The target was the protein with UniProt accession Q58428.

Target sequence: SGGKDINYIEVNYEIKKGSLFPPGFVDCNENISYNDEVVLIKDDTFLGIGRALMSGFEMKKAKHGALVNIRNVKS

Starting antibody Fv, with heavy (HC) and light (LC) chains each numbered sequentially: VH: QITLKESGPTLVKPTQTLTLTCSFSGFSLTTSGMGVGWIRQPPGKALEWLALIDWDDDKYHTTSLKTRLTISKDTSKNQVVLTMTNMDPVDTATYYCAREYYDFWSGYYAFDIWGQGTTVTVSS VL: ELVLTQPPSVSAAPGQKVTISCSGSSSNIGNNYVSWYQQLPGTAPKLLIYENNKRPSGIPDRFSGSKSGTSATLGITGLQTGDEADYYCGTWDSYLSVYVFGGGTELTVL

Modelled complex:
Amino acid sequence: SGGKDINYIEVNYEIKKGSLFPPGFVDCNENISYNDEVVLIKDDTFLGIGRALMSGFEMKKAKHGALVNIRNVKS
Amino acid sequence: QITLKESGPTLVKPTQTLTLTCSFSGFSLTTSGMGVGWIRQPPGKALEWLALIDWDDDKYHTTSLKTRLTISKDTSKNQVVLTMTNMDPVDTATYYCAREYYDFWSGYYAFDIWGQGTTVTVSS
Amino acid sequence: ELVLTQPPSVSAAPGQKVTISCSGSSSNIGNNYVSWYQQLPGTAPKLLIYENNKRPSGIPDRFSGSKSGTSATLGITGLQTGDEADYYCGTWDSYLSVYVFGGGTELTVL
């Protein structure tokens, strides 16, 4: 996939395995679908991999609930 | 010190619109992280979450009843109002309002303080 | 079909221990905090456990909660006849954007 087709999620903190909640979210590819594999980035740096718990469109609006199940964190 | 109380009609006829008011004290819906939700319980049956309105005026409704429910707030009066259209005998239940506390940092959700409930019967 | 599944009933003798399970999915129990509610006969529900395993003030430590994967468990030790109640798990579902309760579990103390 090209750069703009990557299922990226931009965060504002150093992640750990678990859940991404709205305060840690910055932006994402709005075309992400529920249960897609996603890459988590901060300042253009790859941080890890997760699974989407809602669409990217919904992530941009969400104020309640976990957005991503963070499965792997780069060590 | 934190209380919520449901008020409204206890008997409605089929097809009528039910309007319930939750009057609360001891907290404000202007406070970040606060919300008020409505939960009902038909006689002898499980709790069913209906709707929620939070401090930021975001509204959520159970999927199956979304087209029948409207939730609103009046923060100056410490009230939340639920409206449910096209009532049917199966909607007979005790209706509760409850405070939802949401912690943005942890994603915590709980209905920590409940009203006593009001029983609504839908019958001809 | 329920989003969160609980056994319909459990029972045990006074002084014994019971556990009540609550099964869900990644979009709810797996990634969102679980709460438990106690409903004594004829009363409104009361918060019993929040944030998976924490107790509000006034709830004795014989009530406990835990979560593993997409399943949560309420534990009650030292059962008393006053514990006879319905118990509900609850959590947010991120995919549906709604709060969900389990179907409830009736605890009988024999």

Every structure described here, and every gain, loss or lack of change, was estimated by computation rather than measured.

The first mutant combined HC Y108S and Y109D with LC S26E, G30E and S97R, and scored far above the starting design. LC E26 formed a salt bridge with target R51, packed against L53 and hydrogen-bonded to N69, where serine had made only glancing contact. LC R97 added a salt bridge to target E58. HC D109 traded the tyrosine's contacts with target H64 and G65 for a hydrogen bond to H64, while the other two positions made little or no contact. The new charge pairs plausibly helped, though no swap was isolated. This mutant became the template.

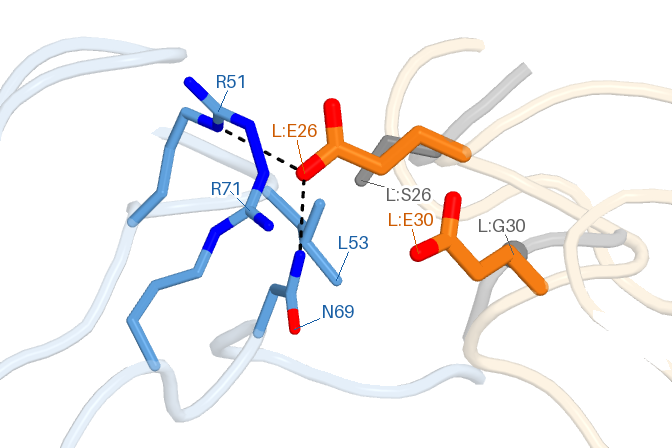
LC S26E and G30E beside target R51, L53, N69 and R71, with old side chains gray, new ones orange and target residues blue. Throughout, dashed lines are the polar contacts of just the one model drawn; a bond that most other predictions lack is treated as absent in the text.

With HC E100H and LC N32T and W92L, predicted affinity was far lower. In the template, HC E100 had hydrogen-bonded to target H64, LC W92 had rested against that histidine, and LC N32 had bonded to the backbone of target A66. The mutant could not be placed reliably on the target, so disruption of this cluster was only an inference.

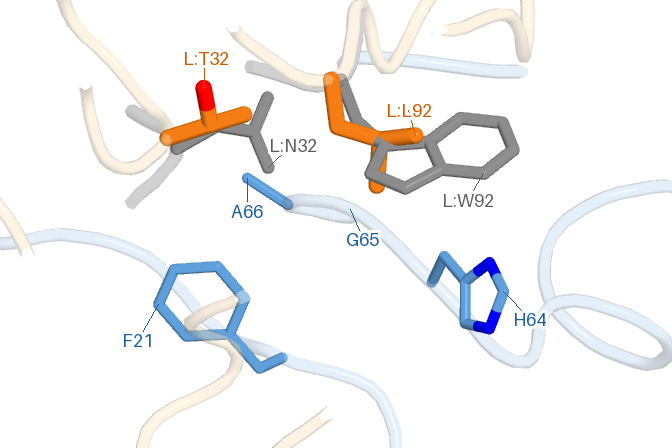
LC W92L and N32T with target F21, H64, G65 and A66.

Swapping in HC D58E and W105D with LC Y33M and R97Y left the modelled interaction about unchanged. HC E58 kept the salt bridge to target K63, but LC M33 lost the contact with target F21. LC Y97 gave up the salt bridge to target E58, instead lying against M54 and A62 and bonding to the backbone of K63 and H64. Gains may have offset losses, and the template was kept.

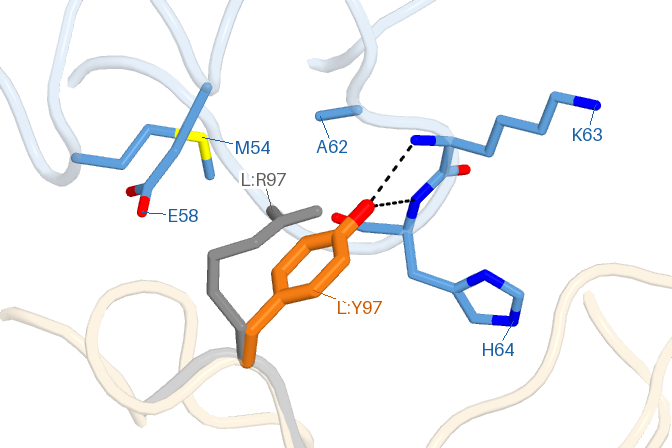
LC R97Y among target M54, E58, A62, K63 and H64.

The mutant carrying LC E26S, S94T and V98A scored far below the template. LC S26 lost the bonds to target R51 and N69, and HC E100 lost its hydrogen bond to target H64. LC T94 still bonded to the backbone of target A66 and also pressed against L53, while LC position 98 made no lasting contact either way. The contacts did not single out one cause.

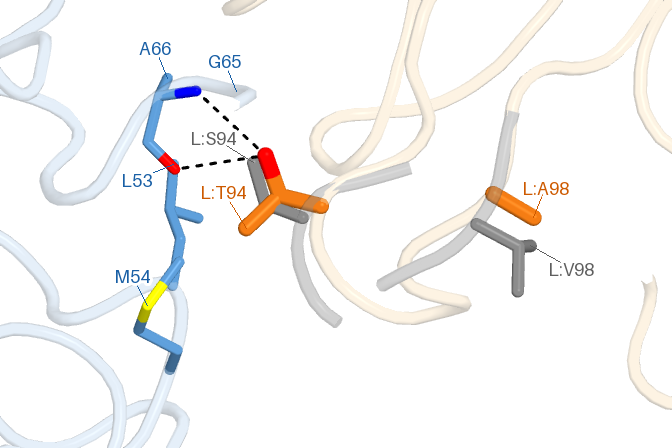
LC S94T and V98A near target L53, M54, G65 and A66.

HC D109E with LC E26S, E51D and V98A made the modelled interaction slightly stronger, giving a new template. Longer by one methylene, HC E109 both hydrogen-bonded to target H64 and packed against it. HC Y102 gained contacts with target H64 and G65, and HC F104 reached target P22. LC positions 51 and 98 had no stable contacts. Because LC E26S and V98A were tolerated here, the salt bridge to target R51 looked dispensable, and suspicion for the previous drop shifted toward LC S94T.

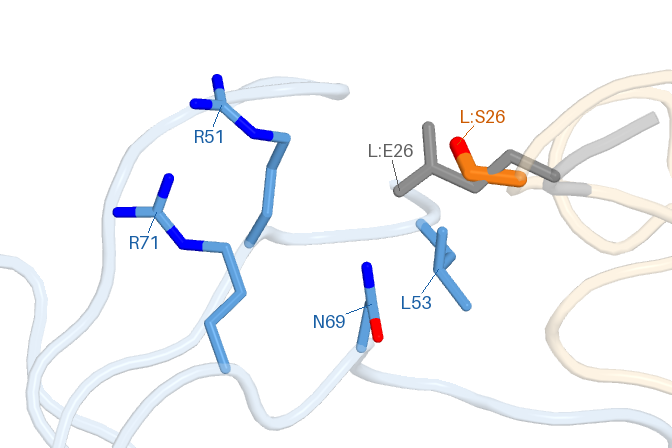
LC E26S beside target R51, L53, N69 and R71.

Predicted affinity was slightly lower with HC L52H, HC E109D and LC L96K. HC H52 sat more closely against target H64 than leucine had, but HC D109 kept only its hydrogen bond to that residue. LC K96 found no steady partner. Lost packing at HC 109 may have contributed, though the other swaps could not be excluded.

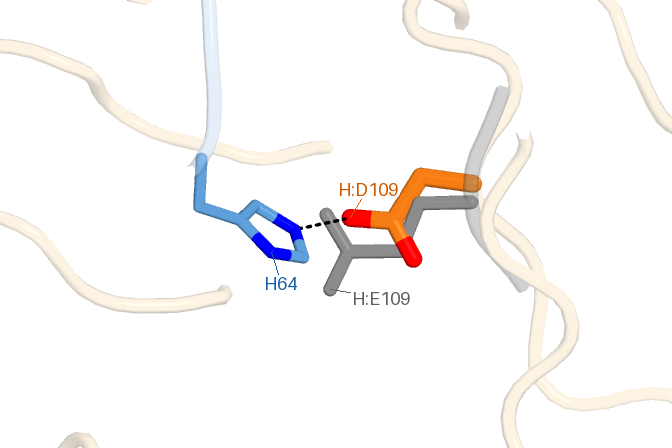
HC E109D next to target H64.

Pairing HC D54Y with E109D gave a mutant that scored below the template. The new tyrosine packed against target H64 and hydrogen-bonded to it, whereas HC D109 again lost its packing there. HC D58 also lost its salt bridge to target K63, and HC F104 left target P22. The bulky ring may have gained its contacts at its neighbors' expense.

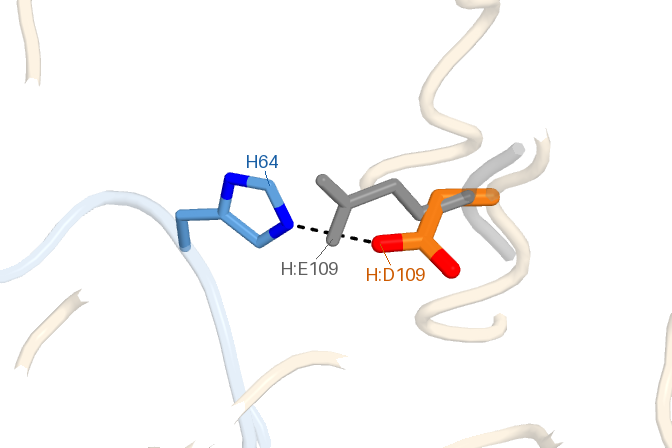
HC E109D and target H64.

HC E109D together with LC G30E's replacement, E30D, scored level with the template, which was retained. This time HC D109 kept both packing and hydrogen bonding with target H64, although HC Y102 lost its bond to target G65. Either acid at LC 30 only grazed target N69. Aspartate at HC 109 therefore seemed to cost little in itself.

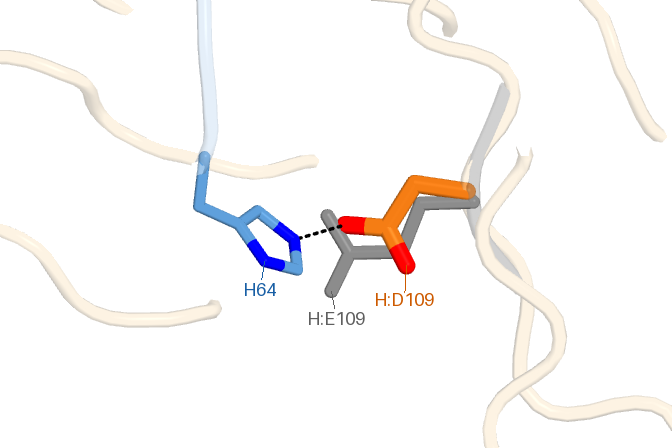
Target H64 alongside HC E109D.

With HC W55Y and F104Y, predicted affinity was higher, and both swaps entered the template. HC Y104 lay against target P22 and P23, just as phenylalanine had; aromatic faces generally pair well with proline rings. Neither residue at HC 55 made a lasting contact. The contacts did not explain the gain or show which swap produced it.

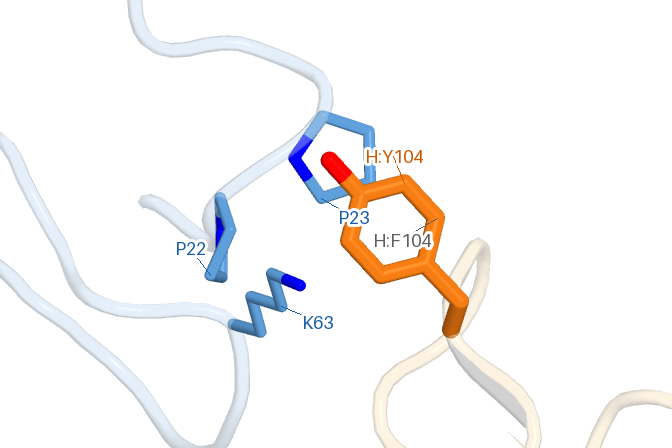
HC F104Y with target P22, P23 and K63.

Introducing HC E109D with LC S26T and L96R made no appreciable difference, so the template stood. HC D109 kept its hydrogen bond to target H64, but both it and HC Y60 stopped packing there. LC T26 met target N69, and LC Y95 gained a backbone hydrogen bond with target L53, perhaps in compensation. LC R96 did not engage the target.

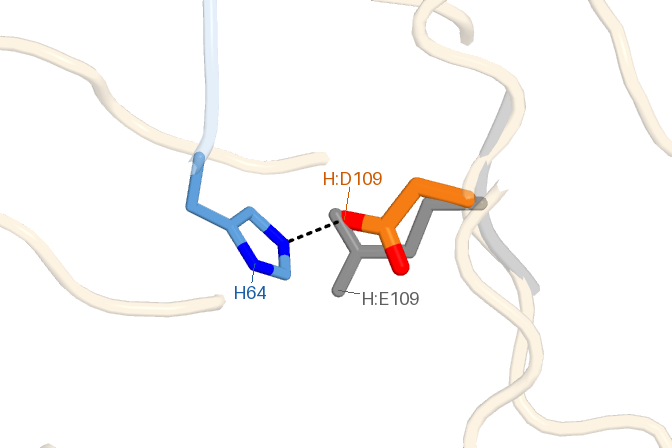
HC E109D shown with target H64.

The modelled interaction got weaker with HC Y55W, HC Y104F and LC L96K. HC F104 still covered target P22 and P23, and the other two positions had no stable contacts before or after. The contacts again offered no explanation, but the result agreed with the earlier gain from the two tyrosines.

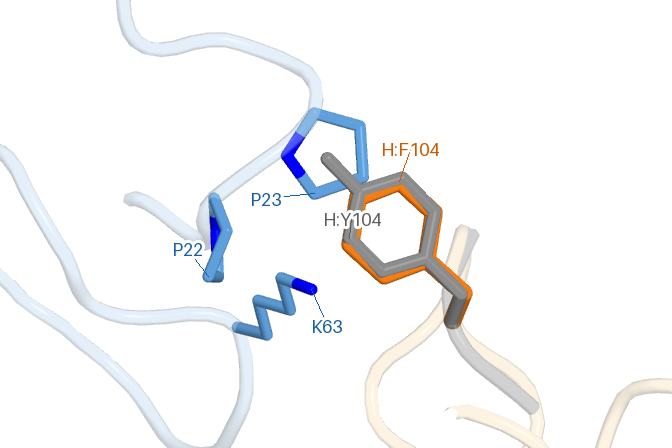
HC Y104F near target P22, P23 and K63.

A mutant with HC W105R, HC E109D and LC L96K scored below the template. HC W105 had rested on target P23, which arginine only brushed, and neighboring HC Y104 lost both target prolines. HC D109 kept just its hydrogen bond to target H64, and LC K96 remained unengaged. Loosening of the proline patch was a plausible cause, although the earlier neutral mutant containing HC W105D suggested that tryptophan itself was not essential.

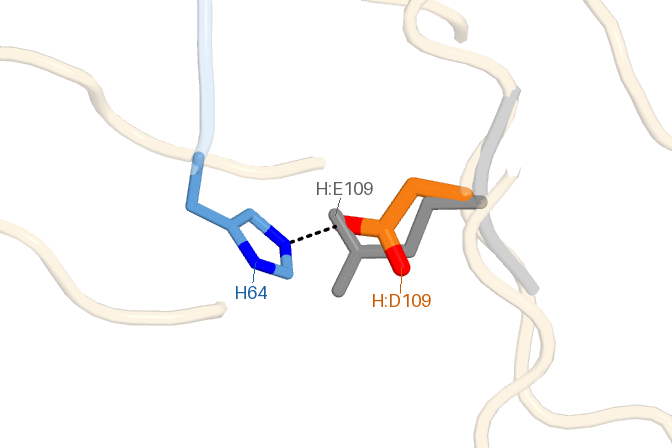
HC E109D beside target H64.

HC Y104F and E109H with LC L96K lowered predicted affinity. HC H109 scarcely reached target H64, losing the glutamate's hydrogen bond and packing, though HC Y60 and E100 picked up hydrogen bonds there. HC F104 kept its proline contacts, and LC K96 still had no partner. An acid may suit target H64 better than a second histidine does, but the other two swaps had also appeared together in a lower-scoring mutant.

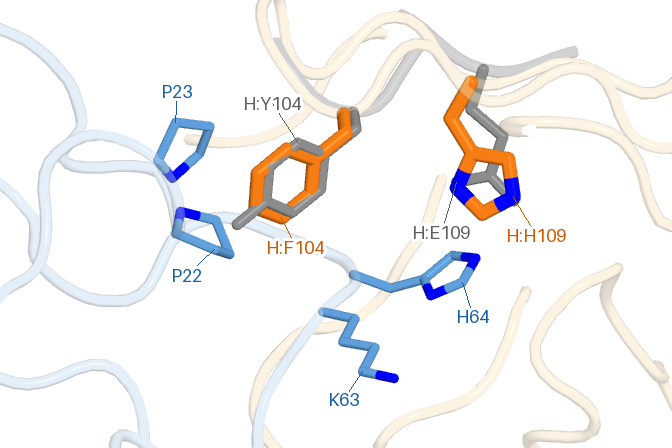
HC Y104F and E109H with target P22, P23, K63 and H64.

With HC Y102N and LC S94V, the modelled interaction became far weaker. The smaller HC N102 lost the tyrosine's packing against target H64 and its bond to the G65 backbone. LC V94, lacking a hydroxyl, lost the bond to the backbone of target A66 and leaned on M54 and G65 instead. HC Y104 and W105 lost proline contacts and met target N12 and Y13, suggesting a wider rearrangement that either swap could have caused.

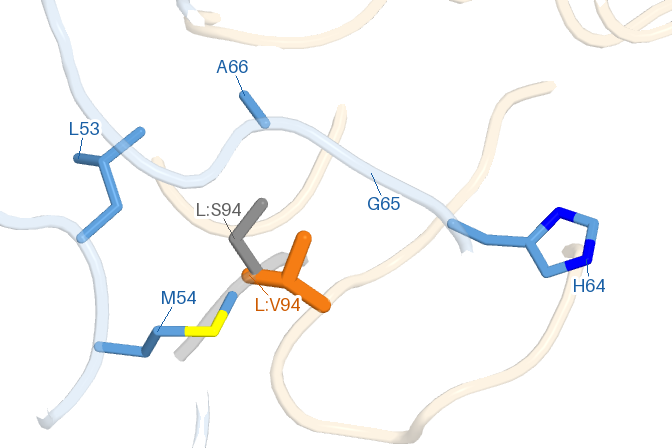
LC S94V among target L53, M54, H64, G65 and A66.

The best design overall was thus the template established by HC W55Y and F104Y. It also carried HC Y108S and Y109E and LC G30E, E51D, S97R and V98A relative to the start, and it scored far above that design, with a confidently predicted interface.

Final sequence: VH: QITLKESGPTLVKPTQTLTLTCSFSGFSLTTSGMGVGWIRQPPGKALEWLALIDYDDDKYHTTSLKTRLTISKDTSKNQVVLTMTNMDPVDTATYYCAREYYDYWSGSEAFDIWGQGTTVTVSS VL: ELVLTQPPSVSAAPGQKVTISCSGSSSNIENNYVSWYQQLPGTAPKLLIYDNNKRPSGIPDRFSGSKSGTSATLGITGLQTGDEADYYCGTWDSYLRAYVFGGGTELTVL

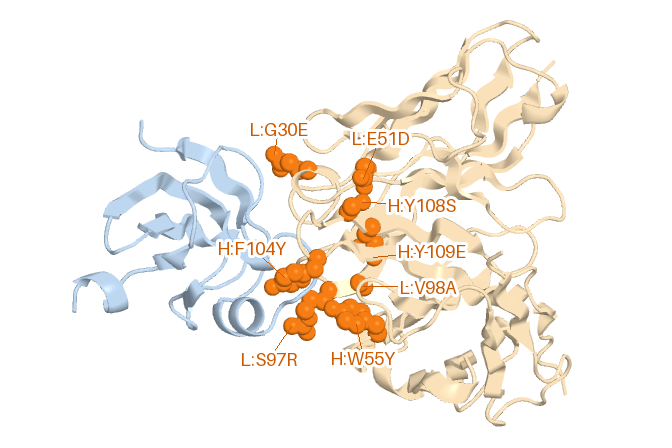
The whole final complex, with the target pale blue, the binder pale orange and side chains that differ from the start as orange spheres.

The predictions favored a binder centered on target K63 to A66. Acids at HC 56 and 58 paired with target K63, while aromatic HC Y60, HC Y102 and LC W92 surrounded target H64 along with an acid at HC 109, where glutamate had at most a small edge over aspartate. Small polar LC N32 and S94 bonded to the backbone of target A66. Around this core, HC Y104 and W105 covered the target prolines, LC N31 bonded to target S19, LC Y95 met target Y34, and LC R97 paired with target E58, though tyrosine appeared tolerable at LC 97.

The swaps to avoid were all inferred from combinations: shrinking HC Y102 or LC W92, putting branched residues at LC 32 or 94, and placing histidine at HC 100 or 109, tyrosine at HC 54 or arginine at HC 105. LC L96K appeared only in lower-scoring mutants, for no evident structural reason. Overall, the predictions favored keeping the network around target H64 intact over adding contacts that disturbed it.